# Side-chain changes in a minibinder against S23 ribosomal protein

The target was the bacterial S23 ribosomal protein: MVENKFNFEDLRVYQLVLELVDRIYELTKNWPREEVFGLTNQLRRAIVSILLNIAEGSSRTKKDFKHFLDLARGSLYECIACLQVALNQKYLSREEYQELYSRLQTVSKMISALKRSIK

The starting binder was a 93-residue minibinder: SPEVDLEELGLSPDEYAQYSFMQDEMRKDAKKGEIFNVFVRWAVARRNGDPEGIAAADRGFAGFTPEEIEAFYDAMLPILKEAYRRMKAAAAQ

In silico complex, binder last:
């Protein structure tokens, strides 16, 4: 698909991030209450920021869209950092961490593929 | 505190539609509406690389109880999913 009017591929990466938002909200509900304004807040805001940057970028010029995809990747790295802290604090199991890490890697690869498709 | 005026934020048409729908849904509960205002200011400040705006939003979040923030995040997920569906439908015009 070459035209970019909310094509299937753009919507697919957005939907995958939405699923990750759901998963992260579920996982973080049981984290210690003192993290509500700390790590939980940071992680939830970071994963939502990925979603918002993809959505905003999809409505802009091709150059701007590439820029917003770069911003989304930055927020994705923030998610990884937050998850590593959570793993070290034992808020996540190693299995949960590996699941989220793998899914975020998939999103990162799809962002890269989307960015390459914009000419 | 007054609602964020989305017209003043320099939003793209799709961003405006998405944020406008989210704002409408969150204002159905006054506390969630207040927290959403802080959330939008945080998101815009982060997009614009504005560390003072991010710090101000973080101070704004601290004005709410943990229970209020958790309720906001729980409500946010279905609203984001619906905003996504509406954005998709609008693309078909």
């Amino acid at each position: 698909m070459v035209e970019n009017k909310f094509n299937f591929e753009d919507l697919r990466v957005y939907q995958l991030v939405l699923e990750l938002v759901d998963r992260i909200y579920e996982l973080t509900k049981n984290w210690p209450r003192e993290e509500v304004f700390g790590l939980t807040n940071q992680l939830r805001r970071a994963i939502v920021s990925i979603l918002l940057n993809i959505a905003e970028g999809s409505s802009r010029t091709k150059k701007d869209f590439k820029h917003f995809l770069d911003l989304a990747r930055g927020s994705l790295y923030e998610c990884i950092a937050c998850l590593q802290v959570a793993l070290n604090q034992k808020y996540l199991s190693r299995e949960e961490y590996q699941e989220l890490y793998s899914r975020l890697q998939t999103v990162s690869k799809m962002i890269s593929a989307l960015k390459r498709s914009i000419k | 505190s007054p609602e964020v005026d989305l017209e003043e934020l320099g939003l793209s048409p799709d961003e405006y539609a998405q944020y406008s729908f989210m704002q409408d849904e969150m204002r159905k509960d006054a506390k969630k509406g207040e927290i959403f205002n802080v959330f939008v200011r945080w998101a815009v400040a982060r997009r614009n690389g504005d560390p003072e705006g991010i710090a101000a939003a973080d101070r704004g979040f601290a004005g709410f109880t943990p229970e209020e923030i958790e309720a906001f995040y729980d409500a946010m997920l279905p609203i984001l999913k619906e905003a996504y569906r509406r954005m998709k439908a609008a693309a078909a015009q």

All structures and effects on binding described here came from computer predictions, not from laboratory measurements.

## Helix 4 and its partners

Round 1 tested I69->F in binder helix 4, where the isoleucine rested against target V36. The variant was predicted to bind far less strongly than the starting design. It could not be placed reliably on the target, perhaps because the aromatic ring needed too much room. The start remained the working design, to be replaced only by a variant that ranked higher.

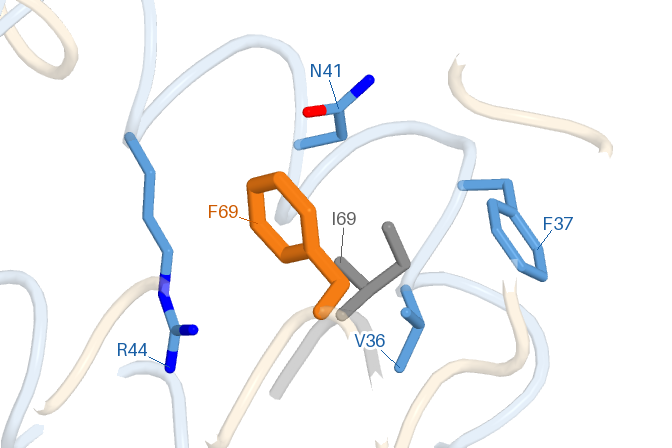
I69->F overlaid on the earlier pose, with the old side chain gray, the new one orange and target V36, F37, N41 and R44 blue. Only one of the repeated predictions is pictured each time, with dashes for its possible hydrogen bonds; the description keeps to bonds found in a majority of the models.

Round 2 tested D14->E/Y84->A. Binder D14 touched target S59, while binder Y84 lay across target Y14, Q15 and L18. Once both mutations were in the sequence, predicted affinity was essentially unchanged, and neither was kept. Glutamate preserved the charge and the contact, whereas alanine reached only target Y14. The ring seemed dispensable here, unless the mutations offset each other.

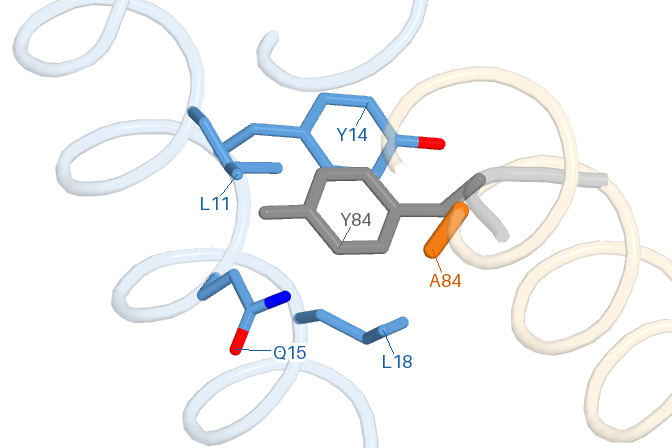
Y84->A beside target L11, Y14, Q15 and L18.

Round 3 introduced L77->H, replacing a helix 4 leucine that sat against target V21 and D22. With histidine included, the binder was expected to fall far short of the working design. No dependable binding pose emerged, possibly because a polar ring fitted poorly into a site suited to an aliphatic side chain.

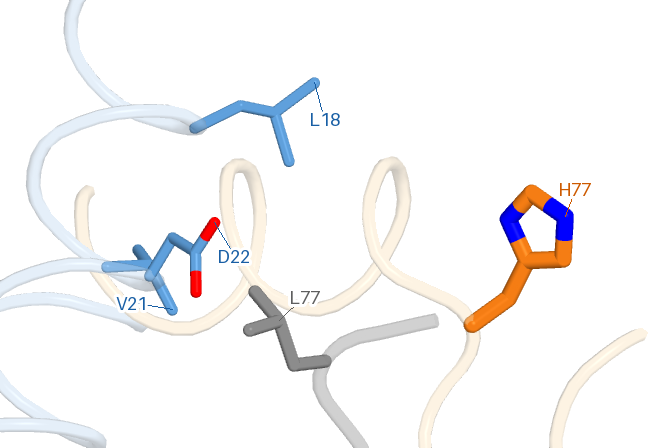
L77->H overlaid on the earlier pose, near target L18, V21 and D22.

Round 4 combined F39->Q/E70->W. Binder F39, in helix 2, nestled against target R45, V48 and L52, while binder E70 only grazed target K29 and R44. The resulting design was modelled as a much looser binder, and its position on the target was uncertain. Lost hydrophobic packing, the bulk of tryptophan or both could have been responsible.

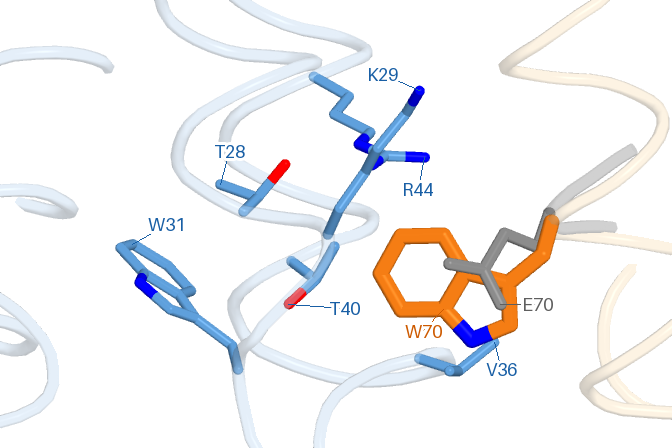
E70->W among target T28, K29, W31, V36, T40 and R44.

## The ends of the interface and the middle helices

Round 5 tested D14->N in helix 1, where the aspartate touched target S59. Against the working design, the computed outcome was positive for binding, and the mutation was carried forward. Asparagine kept that contact and hydrogen-bonded to the backbone of target N4. Removing a negative charge near target E56 may have mattered more than the new bond.

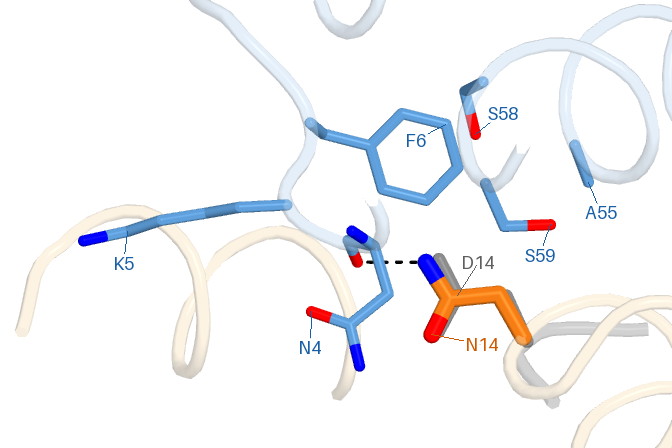
D14->N near target N4, K5, F6, S58 and S59.

Round 6 made A62->V in helix 3, where alanine brushed target F37. In this variant, the binder's predicted hold was about the same, so alanine stayed. Valine also made only glancing contact, apparently adding little useful packing. The bond from binder N14 to target N4 disappeared without evident cost.

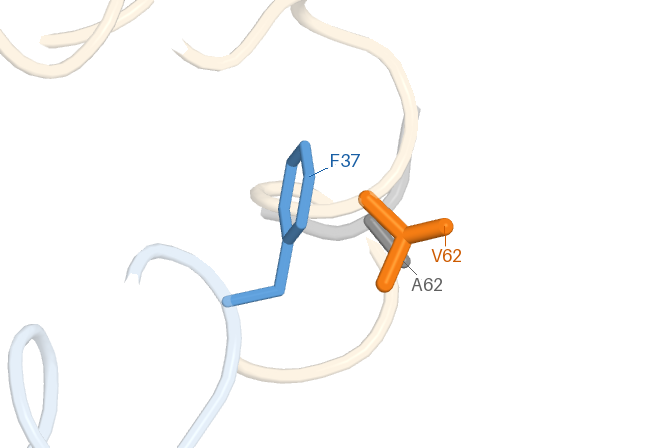
A62->V beside target F37.

Round 7 tested F39->I/R47->N in helix 2. The phenylalanine covered target R45, V48 and L52, while the arginine formed a salt bridge with target E56 and leaned on F68 and L71. In the model, the variant seemed to bind far less strongly than the working design. Isoleucine made no lasting contact, and asparagine traded the arginine's interactions for a hydrogen bond to target N53. Both replacements probably lacked reach, although their effects could not be separated.

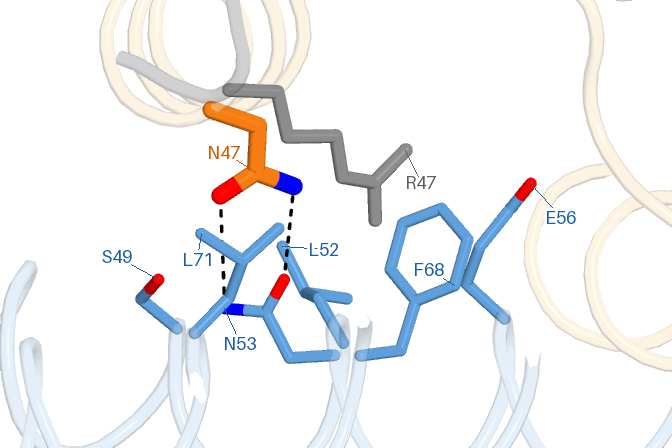
R47->N among target L52, N53, E56, F68 and L71.

Round 8 introduced P66->W in helix 4, where proline met target R33, V36 and F37. With tryptophan in place, expected affinity hardly moved, and proline was retained. Tryptophan missed target F37, and binder E67 lost its salt bridge to target R33. New contacts, including binder I69 against target F37, may have compensated.

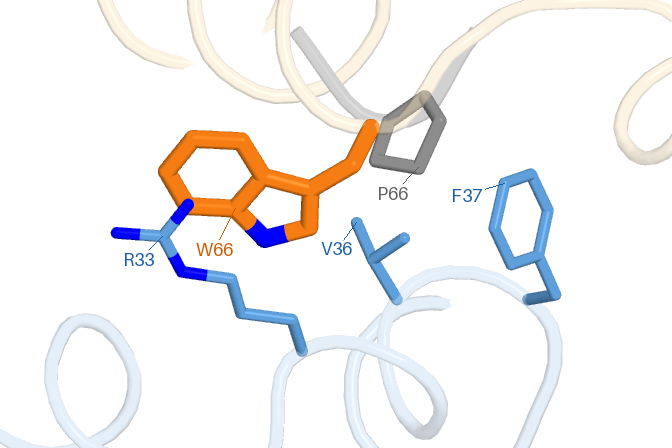
P66->W beside target R33, V36 and F37.

Round 9 made D58->N in helix 3, where aspartate formed a salt bridge with target R45. As long as it carried this mutation, the binder was predicted to underperform the working design. Asparagine still hydrogen-bonded to the arginine. Because the two binder side chains are similar in size, the loss most likely reflected the missing charge.

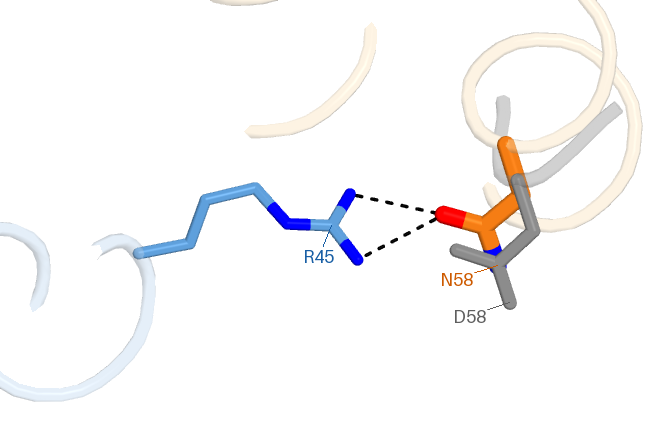
D58->N beside target R45.

Round 10 combined R47->L/D74->N. Binder R47 paired with target E56 and touched F68 and L71, while binder D74 paired with target K29. The result was a looser predicted binder than the working design. Leucine only skimmed target L71, and asparagine found no steady partner. Losing both salt bridges plausibly explained the decline, but neither mutation was tested alone.

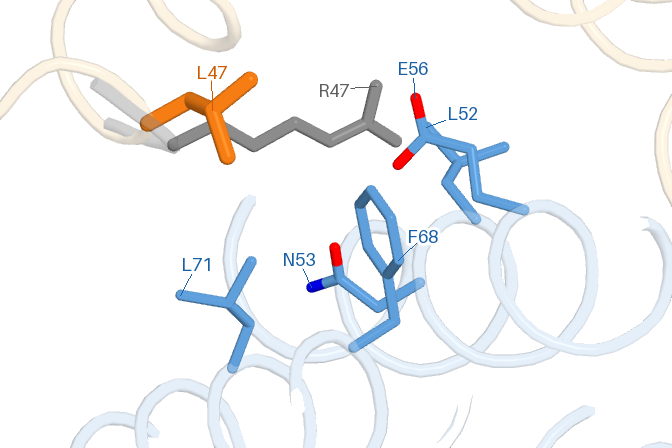
R47->L among target L52, N53, E56, F68 and L71.

Round 11 tested N14->S, replacing the asparagine that touched target S59 and bonded to the backbone of target N4. The computed comparison was flat for binding, so asparagine remained. Serine hydrogen-bonded to target E56 instead, suggesting that this position favored a neutral polar group more than any particular partner.

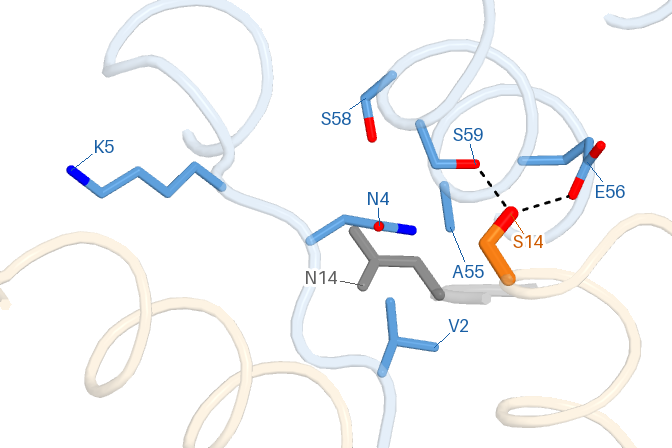
N14->S near target N4, E56, S58 and S59.

Round 12 made F39->L alone, at the ring lying over target R45, V48 and L52. In this variant, the modelled hold on the target was far weaker. Leucine reached only target R45, and binder R46 lost its hydrogen bond to target S75. Hydrophobicity alone seemed insufficient: the patch probably needed the broad face of phenylalanine, consistent with rounds 4 and 7.

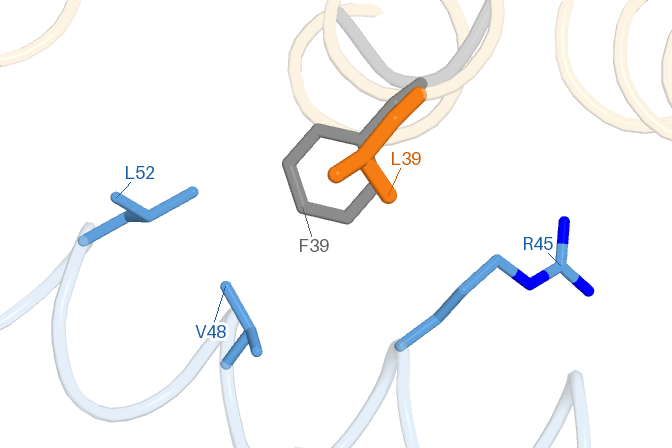
F39->L beside target R45, V48 and L52.

## Around target E56 and along helix 4

Round 13 tested E15->L/A62->R. Binder E15, in helix 1, pressed against the similarly charged target E56, and binder A62 scarcely reached target F37. The variant appeared in the prediction to bind more strongly, and both mutations joined the working design. Leucine settled against target L52 and E56, and arginine lay against target F37. Relief of charge repulsion and added packing were both plausible causes, so neither mutation could take sole credit.

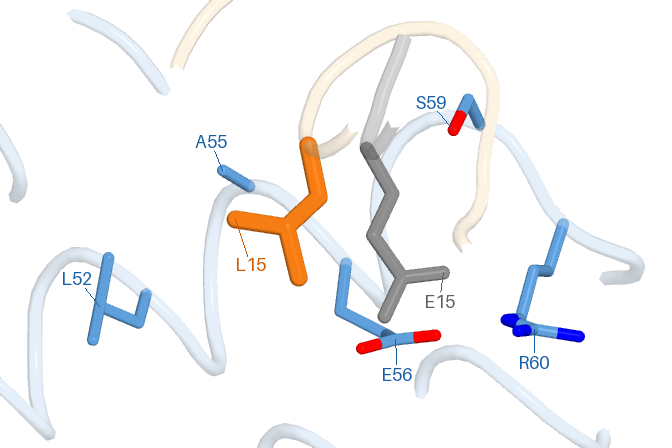
E15->L among target L52, A55, E56, S59 and R60.

Round 14 introduced M76->Q in helix 4, where methionine now touched target V48. Once glutamine was in the sequence, predicted affinity was higher, and the mutation was kept. Its amide hydrogen-bonded to target Y25, while binder Y84 gained a bond to the backbone of target L11. A polar partner for target Y25 was apparently worth more than the methionine's contact.

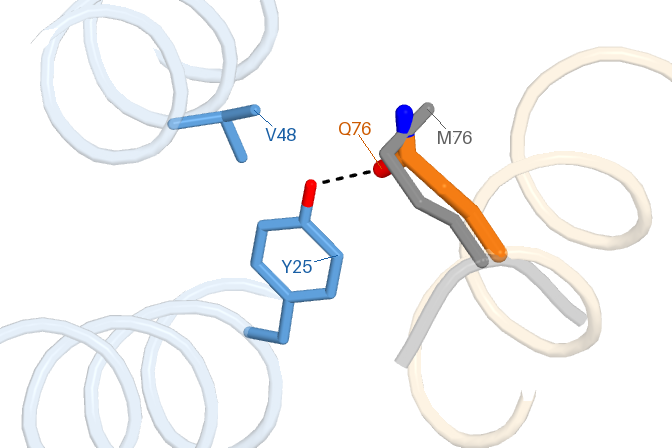
M76->Q near target Y25 and V48.

Round 15 combined L15->V/Y84->Q. The leucine touched target L52 and E56; the tyrosine covered target Y14, Q15 and L18, with hydrogen bonds to target Q15 and the L11 backbone. With this pair included, the binder was expected to trail the working design. Valine touched target A55 instead of L52, and binder P13 and N14 lost interactions around target S58 and S59. Glutamine kept the bond to target Q15 but not to L11. Since alanine had been tolerated at binder position 84, disturbance of helix 1 was the likelier cause, though unproven.

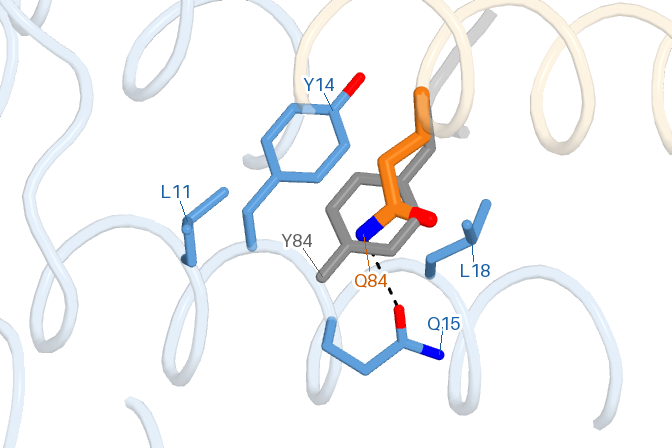
Y84->Q beside target L11, Y14, Q15 and L18.

Round 16 made G10->D in the loop before helix 1, where the glycine backbone hydrogen-bonded to target R60. The resulting binder was computed to be about as tight as the working design, and glycine stayed. The backbone bond survived, but aspartate formed no salt bridge, which may explain why the added charge brought no gain.

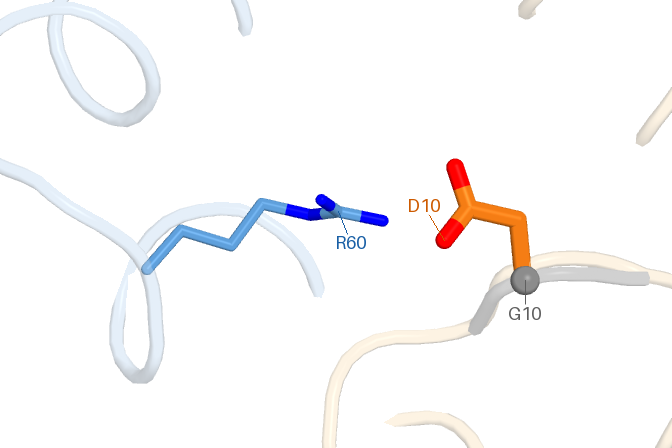
G10->D beside target R60.

## The whole interface

The best design came from round 14 and carried D14->N/E15->L/A62->R/M76->Q. It was predicted to bind far better than the start, with a confidently modelled interface.

Its sequence was: SPEVDLEELGLSPNLYAQYSFMQDEMRKDAKKGEIFNVFVRWAVARRNGDPEGIAAADRGFRGFTPEEIEAFYDAQLPILKEAYRRMKAAAAQ

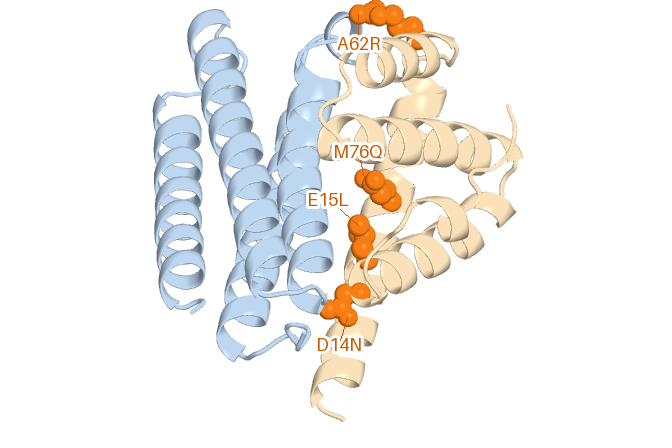
The final complex, with the target pale blue, the binder pale orange and side chains differing from the start as orange spheres.

The predictions favored phenylalanine at binder position 39, spanning target R45, V48 and L52, supported by a negative charge at binder position 58. In helix 4, they favored aliphatic I69 and L77, with Q76 offering a hydrogen bond to target Y25. Binder position 14 did best with a small, neutral polar residue. Evidence from paired mutations also supported binder L15 and R62, and the salt bridges made by binder R47 and D74.

For predicted binding, the changes to avoid were shrinking binder F39, putting phenylalanine at 69 or histidine at 77, and neutralizing D58. Acidic residues at binder positions 14 and 15, near target E56, also appeared unfavorable. Extra bulk at binder position 66 and a negative charge at 10 offered no predicted advantage.